# Shaping a minibinder for a TfoX N-terminal domain-containing protein

An arginine rises from a strand of the target, a TfoX N-terminal domain-containing protein from Alphaproteobacteria, placing a positive charge in a site rich in methionines, prolines and aromatic rings.

The target sequence is: MSDLMETVLIERTRELIPDDNVEQKKMFGSTCFMVNGNMLICASKRGLMARVGKDQEAEALSKPHATPCRPAGRPMPGFIRVEPEGIESDKDLKSWVDLARNYVCALPPKQAKPRKSKSGKARP

The starting minibinder, 71 residues long, is: HHHHQQQEAAEAAAAAMKKKAEGVARRLSRRYGLTEEFSENGIIMFLAYYQDDPDLTDRDFEAFMLELIAQ

The predicted pose of the binder on its target:
């Protein structure tokens, strides 16, 4: 049941991210979604970690089932843990995805540089 | 609109922190037998934290990695 709920959460989250350059990366028991090379959201059996940025943190923490992320007992500003109850509905999950995207999609991309030429002696 | 100069400074700081984190990860890998994937994922996660909290240091990275290793 816990594994099925995690798989469904990952699929629901993927469907709510409209960006083209999205990568999923499995890290430490979580699936982390990267948009343009920037971490957006990690989904796990424990719920969601949403990267909302420092300026949106107060708004994020006012939402139900939201707590500061503390990955070694140290709070990490702008990272919010959301318990499964807070993402039970698609409406609630979408609100977290949108909040995180509002911050993360404004960050400079970390994608590969454009190719200079299609073929030649130098590698792109 | 972001200024390219501010973006370049932030990128340089992140690159410098990445280099420090790689040094820490190499030392921890020798001691605890970490896989390359484990170390790489730790660095990726920490650099996301660092991007949003530039006061973090390589000592904070070491504490973060030690917590992951203990799990």
């Amino acid at each position: 049941m816990s594994d099925l709920m995690e798989t469904v959460l990952i699929e629901r989250t993927r469907e709510l991210i409209p960006d083209d350059n999205v990568e999923q990366k499995k890290m430490f028991g979580s699936t982390c979604f990267m948009v343009n090379g920037n971490m957006l959201i990690c989904a796990s059996k424990r719920g969601l970690m949403a990267r909302v940025g420092k300026d949106q943190e107060a708004e994020a923490l006012s939402k139900p089932h939201a707590t500061p992320c503390r990955p070694a007992g140290r709070p990490m500003p702008g990272f919010i843990r959301v318990e499964p109850e807070g993402i039970e509905s698609d409406k609630d999950l979408k609100s977290w995805v949108d909040l995180a995207r509002n911050y993360v999609c404004a960050l400079p991309p970390k994608q590969a540089k454009p190719r200079k030429s299609k073929s030649g002696k130098a590698r792109p | 609109h972001h200024h390219h100069q501010q973006q370049e400074a932030a990128e340089a700081a992140a690159a410098a922190m990445k280099k420090k984190a790689e040094g820490v990860a190499r030392r921890l890998s020798r001691r605890y037998g970490l896989t390359e994937e484990f170390s790489e994922n730790g660095i990726i996660m920490f650099l996301a934290y660092y991007q949003d909290d530039p006061d973090l240091t390589d000592r904070d990275f070491e504490a973060f990695m030690l917590e992951l290793i203990a799990q």

That arginine is the target's R51, which faces the binder's second helix. All structures and outcomes here come from computation, not from binding measurements. Each design is made from the best design so far.

## F38L+A63T

What happens when F38L+A63T is applied to the starting design?

Predicted binding is much weaker. The binder's F38, in helix 2, originally rests against the target's F28, while A63, in helix 3, only grazes the target's A72. The variant has no reliable placement on the target. Losing an aromatic pairing may be responsible, but the substitutions are not tested separately.

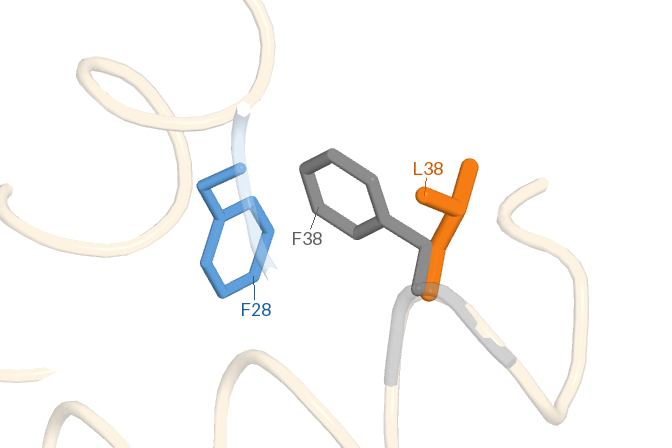
F38L is laid onto the earlier pose near target F28, with the old side chain gray, the new one orange and target residues blue. These views use one predicted model apiece and draw its polar contacts as dashes; the text goes by what most predictions agree on, which may be fewer bonds.

## L56Q

How does L56Q, in the binder's loop between helices 2 and 3, fare?

It is strongly disfavored by the calculation. Leucine lies against the target's R74 and M76, and with glutamine no dependable complex emerges. A polar amide probably suits methionine and the hydrocarbon stem of arginine less well.

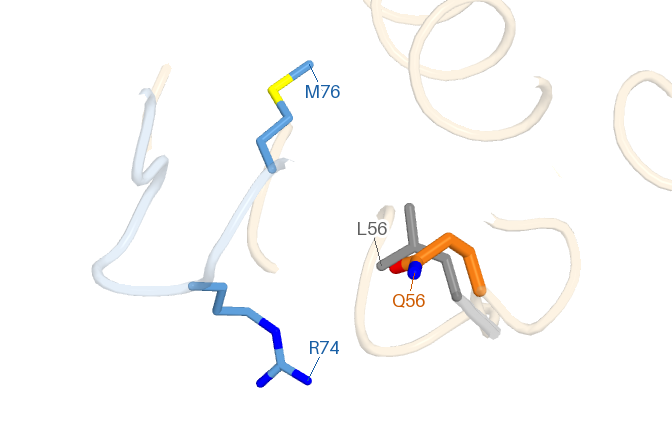
L56Q is shown beside the target's R74 and M76.

## E67I

What does E67I do in helix 3?

The modelled interaction gets much weaker. The binder's glutamate touches the target's A72, whereas the isoleucine variant cannot be placed with confidence. That contact does not explain the size of the loss.

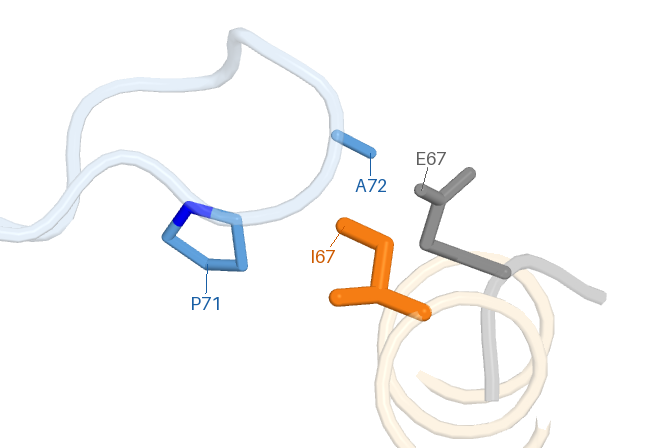
E67I appears with the target's P71 and A72.

## A48W+Q51I

How does helix 2 respond to A48W+Q51I?

This design is a far poorer predicted binder, with no trustworthy pose. Beforehand, the binder's A48 sits against the target's M39, and its Q51 hydrogen-bonds to the target's R51. Tryptophan may crowd a space suited to a methyl group, and isoleucine cannot make the side-chain hydrogen bond. Either could matter.

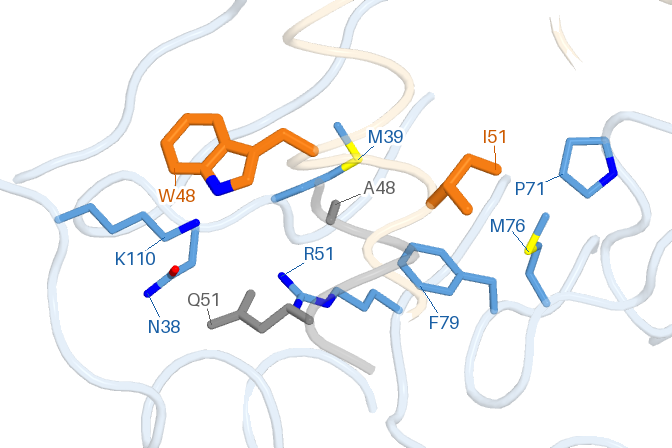
A48W+Q51I is laid onto the earlier pose among target residues including M39, R51 and F79.

## E67Y

What comes of E67Y?

Predicted binding is stronger, and this becomes the best design so far. Where glutamate meets only the target's A72, tyrosine also covers its P71. Elsewhere, the backbone of binder A48 gains a hydrogen bond to target R51, and binder N41 loses its bond to the backbone of target K26.

Aromatic rings often stack well on proline. Since isoleucine fares so badly here, the ring's shape and reach seem likelier explanations than hydrophobicity alone.

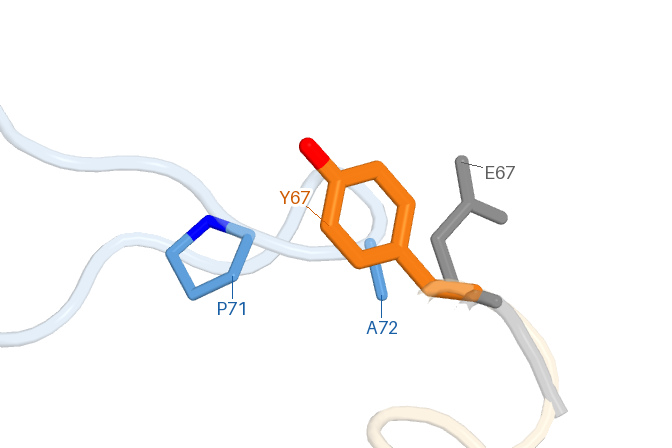
E67Y is drawn next to the target's P71 and A72.

## Y49F

With Y67 carried forward, what is the effect of Y49F?

The design is predicted to bind much more weakly. The binder's Y49, in helix 2, nestles among the target's P71, M76 and F79. Phenylalanine keeps these neighbors and adds the target's M49, so the contacts leave the result unexplained. The hydroxyl appears to matter, although no hydrogen bond to the target is seen for it.

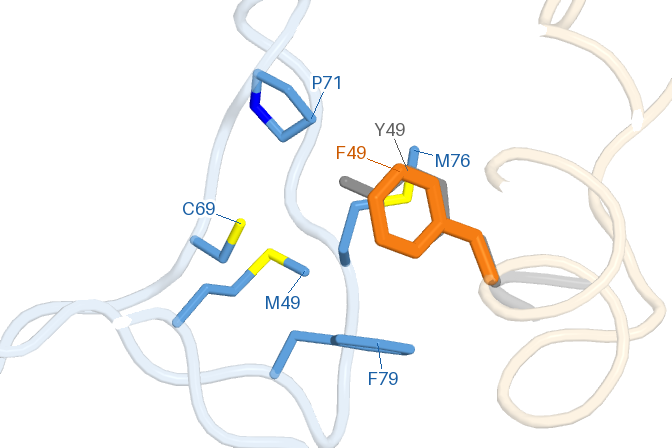
Y49F is shown with the target's M49, C69, P71, M76 and F79.

## D52K

What follows from reversing a charge in helix 2 with D52K?

The calculation strongly disfavors it. The binder's D52 forms a salt bridge with the target's R51, lies against its F79 and Y103, and hydrogen-bonds to that tyrosine. Lysine holds no consistent contact, and the binder adopts a different pose. Repulsion from the arginine is a plausible cause.

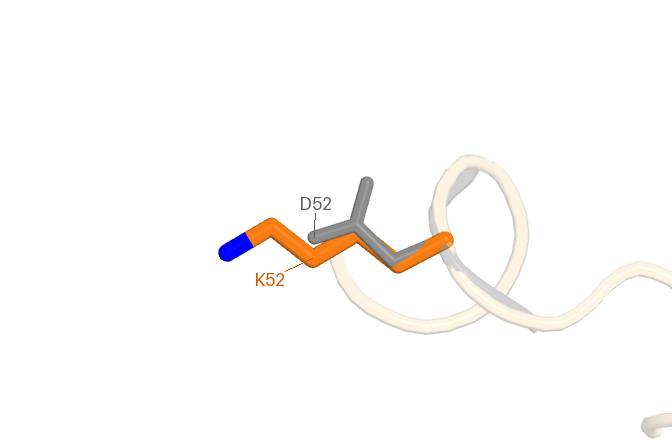
D52K is shown with the earlier binder laid onto the new pose.

## D52P+D53A

And what of D52P+D53A?

Predicted binding is far weaker, and the binder's position becomes uncertain. Besides removing D52, this design takes away the binder's loop residue D53, which pairs with the target's R74 and touches its P77. Proline could also distort the end of helix 2. These effects cannot be separated here.

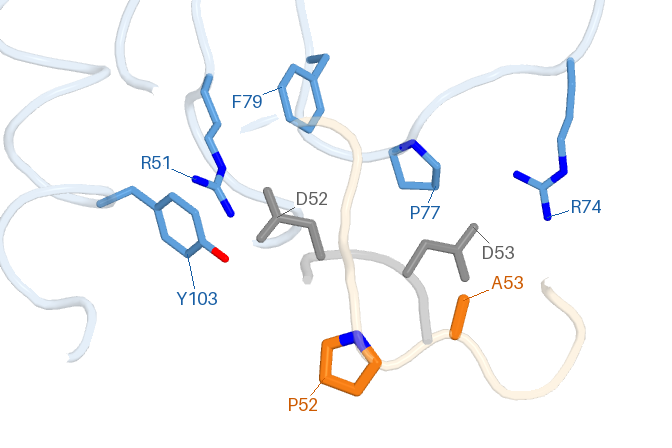
D52P+D53A is laid onto the earlier pose with the target's R51, R74, P77, F79 and Y103.

## N41W+Q51W

How do the tryptophans of N41W+Q51W fare in helix 2?

They make a much poorer predicted binder. In the best design so far, N41 lies against the target's M27 and F28, and Q51 hydrogen-bonds to the target's R51. No convincing arrangement is found for the variant. The rings may be too bulky, and the loss of a polar partner for the arginine may contribute.

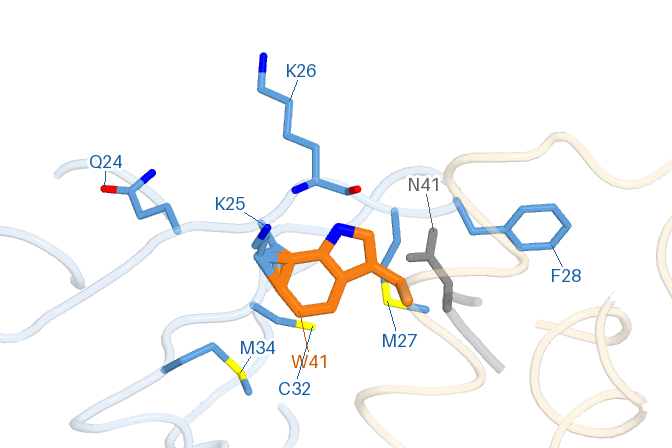
N41W appears among target residues including K25, K26, M27 and F28.

## F38Y+N41A

What does the calculation make of F38Y+N41A?

The modelled interaction becomes far weaker. Both original binder residues touch the target's F28, and N41 also meets its M27. The new complex is too uncertain for contacts to be read. An added hydroxyl, a shortened side chain or both might upset the fit around that phenylalanine.

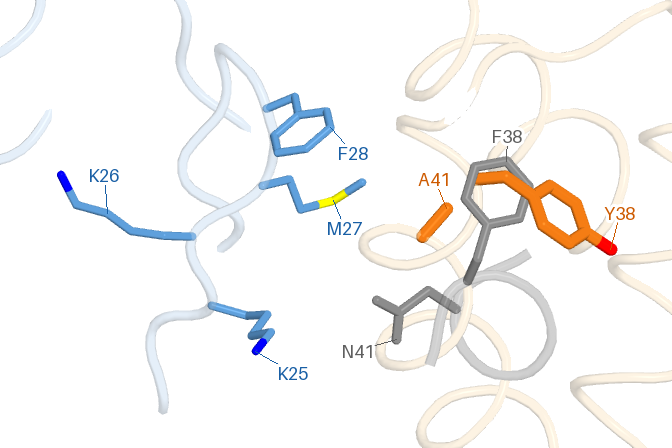
F38Y+N41A is drawn with the target's K25, K26, M27 and F28.

## F64H

What happens when F64H exchanges one ring for another in helix 3?

This design is predicted to bind far more weakly. Phenylalanine rests on the target's P71, but histidine finds no lasting partner. The pose shifts: binder D53 parts from target R74 and P77, and binder L56 from target M76. The larger, less polar ring may therefore help hold the neighboring loop against the target.

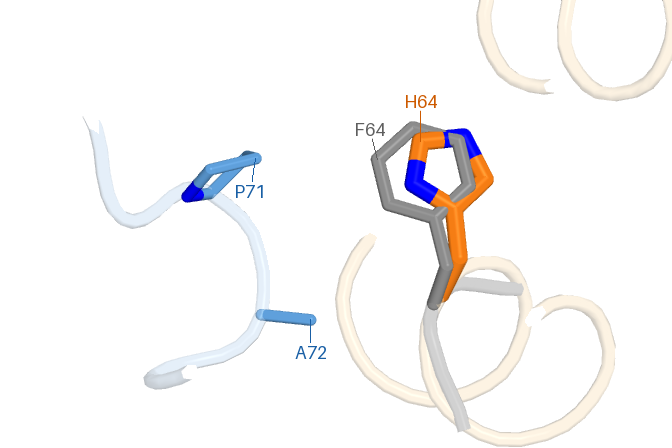
F64H is shown near the target's P71 and A72.

## Q51E+D53N

What is the result of moving a negative charge with Q51E+D53N?

The design is predicted to bind more tightly, so both substitutions join Y67 in the best design so far. At binder position 51, a hydrogen bond to the target's R51 gives way to salt bridges with its R51 and K110, basic residues well suited to glutamate.

At binder position 53, asparagine gives up the salt bridge to target R74, but hydrogen-bonds to the target's K54 and P77 backbone and touches its M76. Binder Y67 meanwhile loses contact with target P71. The gain belongs to the pair, since neither substitution is tested alone.

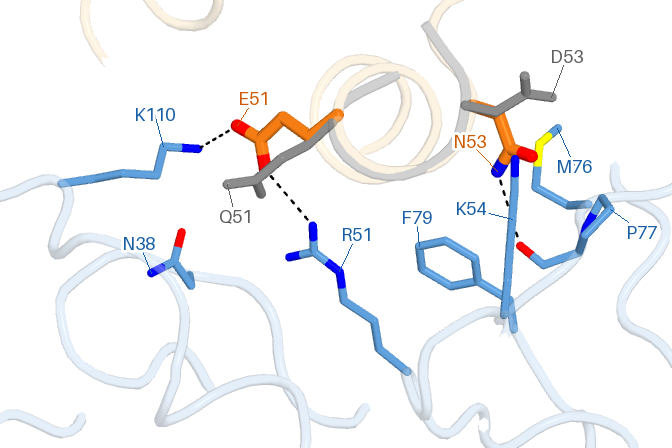
Q51E+D53N appears with target residues including R51, K54, M76, P77 and K110.

## E51Q+L56Y

How does E51Q+L56Y compare?

It is heavily disfavored by the calculation. Restoring glutamine trades the salt bridges with target R51 and K110 for a hydrogen bond to the arginine. Binder Y56 keeps leucine's contacts with target R74 and M76 and adds a hydrogen bond to the backbone of target P75, while binder D60 gains packing against that same R74. The lost charge is a reasonable suspect, though tyrosine's bulk may share the blame.

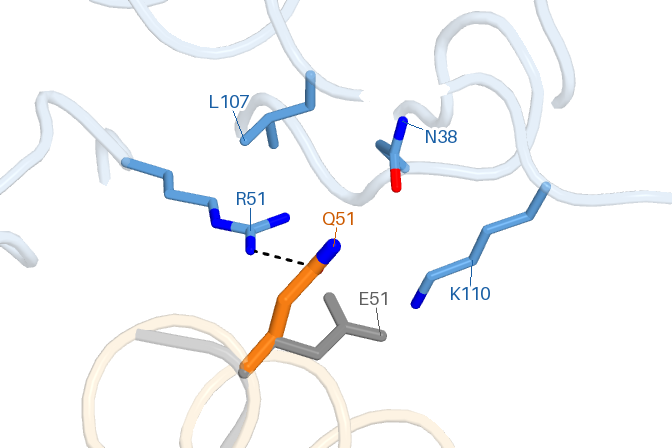
E51Q is shown with the target's N38, R51, L107 and K110.

## N53M

What does N53M do in the binder's loop?

Predicted binding is weaker. Asparagine's hydrogen bonds disappear, and methionine only brushes the target's R74, M76 and P77. The backbone of binder D52 also loses a hydrogen bond to target K54, although binder Y67 regains target P71. A short polar side chain seems to fit this spot better than a long nonpolar one.

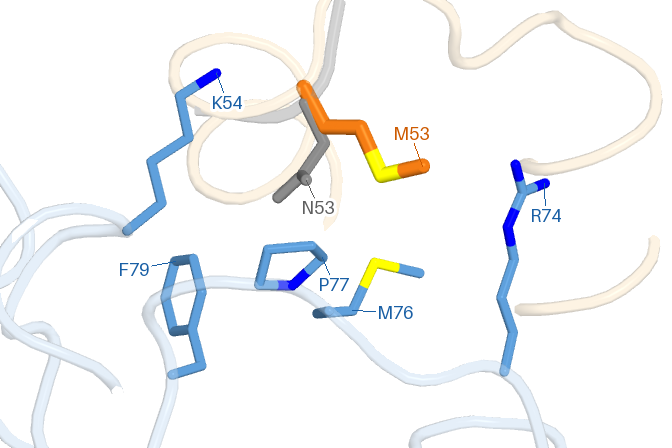
N53M is drawn among the target's K54, R74, M76, P77 and F79.

## Q7K

How does Q7K, in helix 1, fare?

Predicted binding is essentially unchanged, and the substitution is not kept. Glutamine lies against the target's P108, which lysine merely skims. This suggests that the contact contributes little.

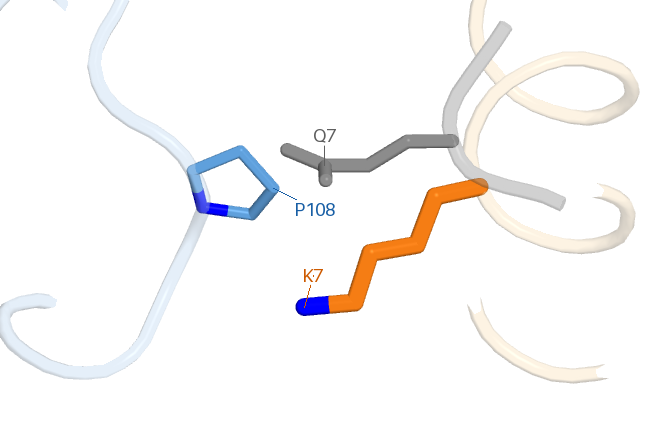
Q7K appears beside the target's P108.

## F38W+D52Q

What comes of F38W+D52Q?

The modelled interaction gets weaker. Binder W38 meets the target's F28, as phenylalanine does. Binder Q52 stays against target F79 and Y103 and hydrogen-bonds to the target's R51 and G78 backbone, but the salt bridge and the hydrogen bonds to target Y103 and K54 are gone. Binder Y49 also gains contact with target M49. Neutralizing the aspartate may explain the decline, though tryptophan's part is not isolated.

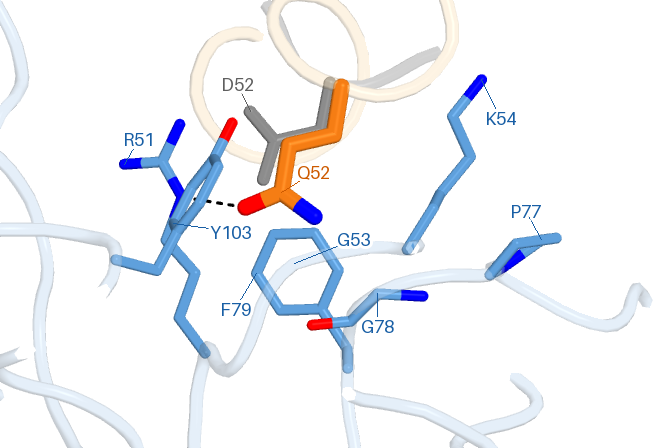
D52Q is shown with target residues including R51, K54, G78, F79 and Y103.

## What the predictions favor

The best design overall carries Q51E+D53N+E67Y and is a far better predicted binder than the start.

Its sequence is: HHHHQQQEAAEAAAAAMKKKAEGVARRLSRRYGLTEEFSENGIIMFLAYYEDNPDLTDRDFEAFMLYLIAQ

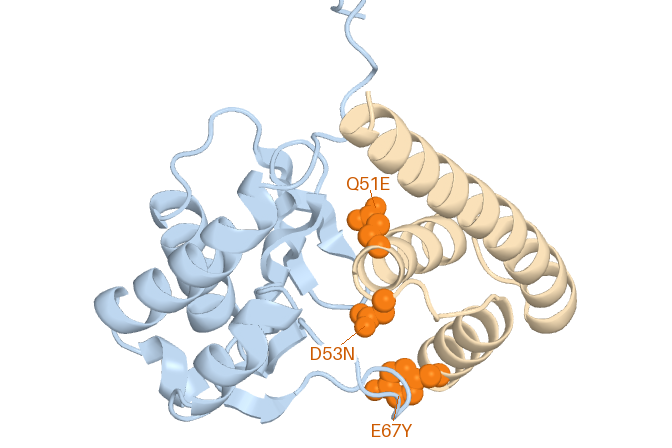
The whole final complex shows the target in pale blue, the binder in pale orange and the side chains that differ from the start as orange spheres.

The predictions favor acidic side chains facing the target's basic residues. Binder E51 and D52 both engage target R51, with E51 also reaching target K110, while binder D55 and D60, neither of them varied, pair with target R74. At binder position 53, a short hydrogen-bonding asparagine is favored alongside E51.

Around these charges, the calculation prefers closely fitted packing: binder F38 against target F28, Y49 among target P71, M76 and F79, L56 along target R74 and M76, F64 on target P71, and Y67 by target A72. Binder N41, M45, A48 and L68 cover the target's M27, F28 and M39, though their individual contributions are untested.

The clearest things to avoid in the binder are lysine at 52, glutamine at 56, histidine at 64, isoleucine at 67, removal of the hydroxyl at 49 and, less severely, methionine at 53. Bulky replacements at 41, 48 and 51 are also disfavored by the calculation, but that evidence comes only from paired substitutions.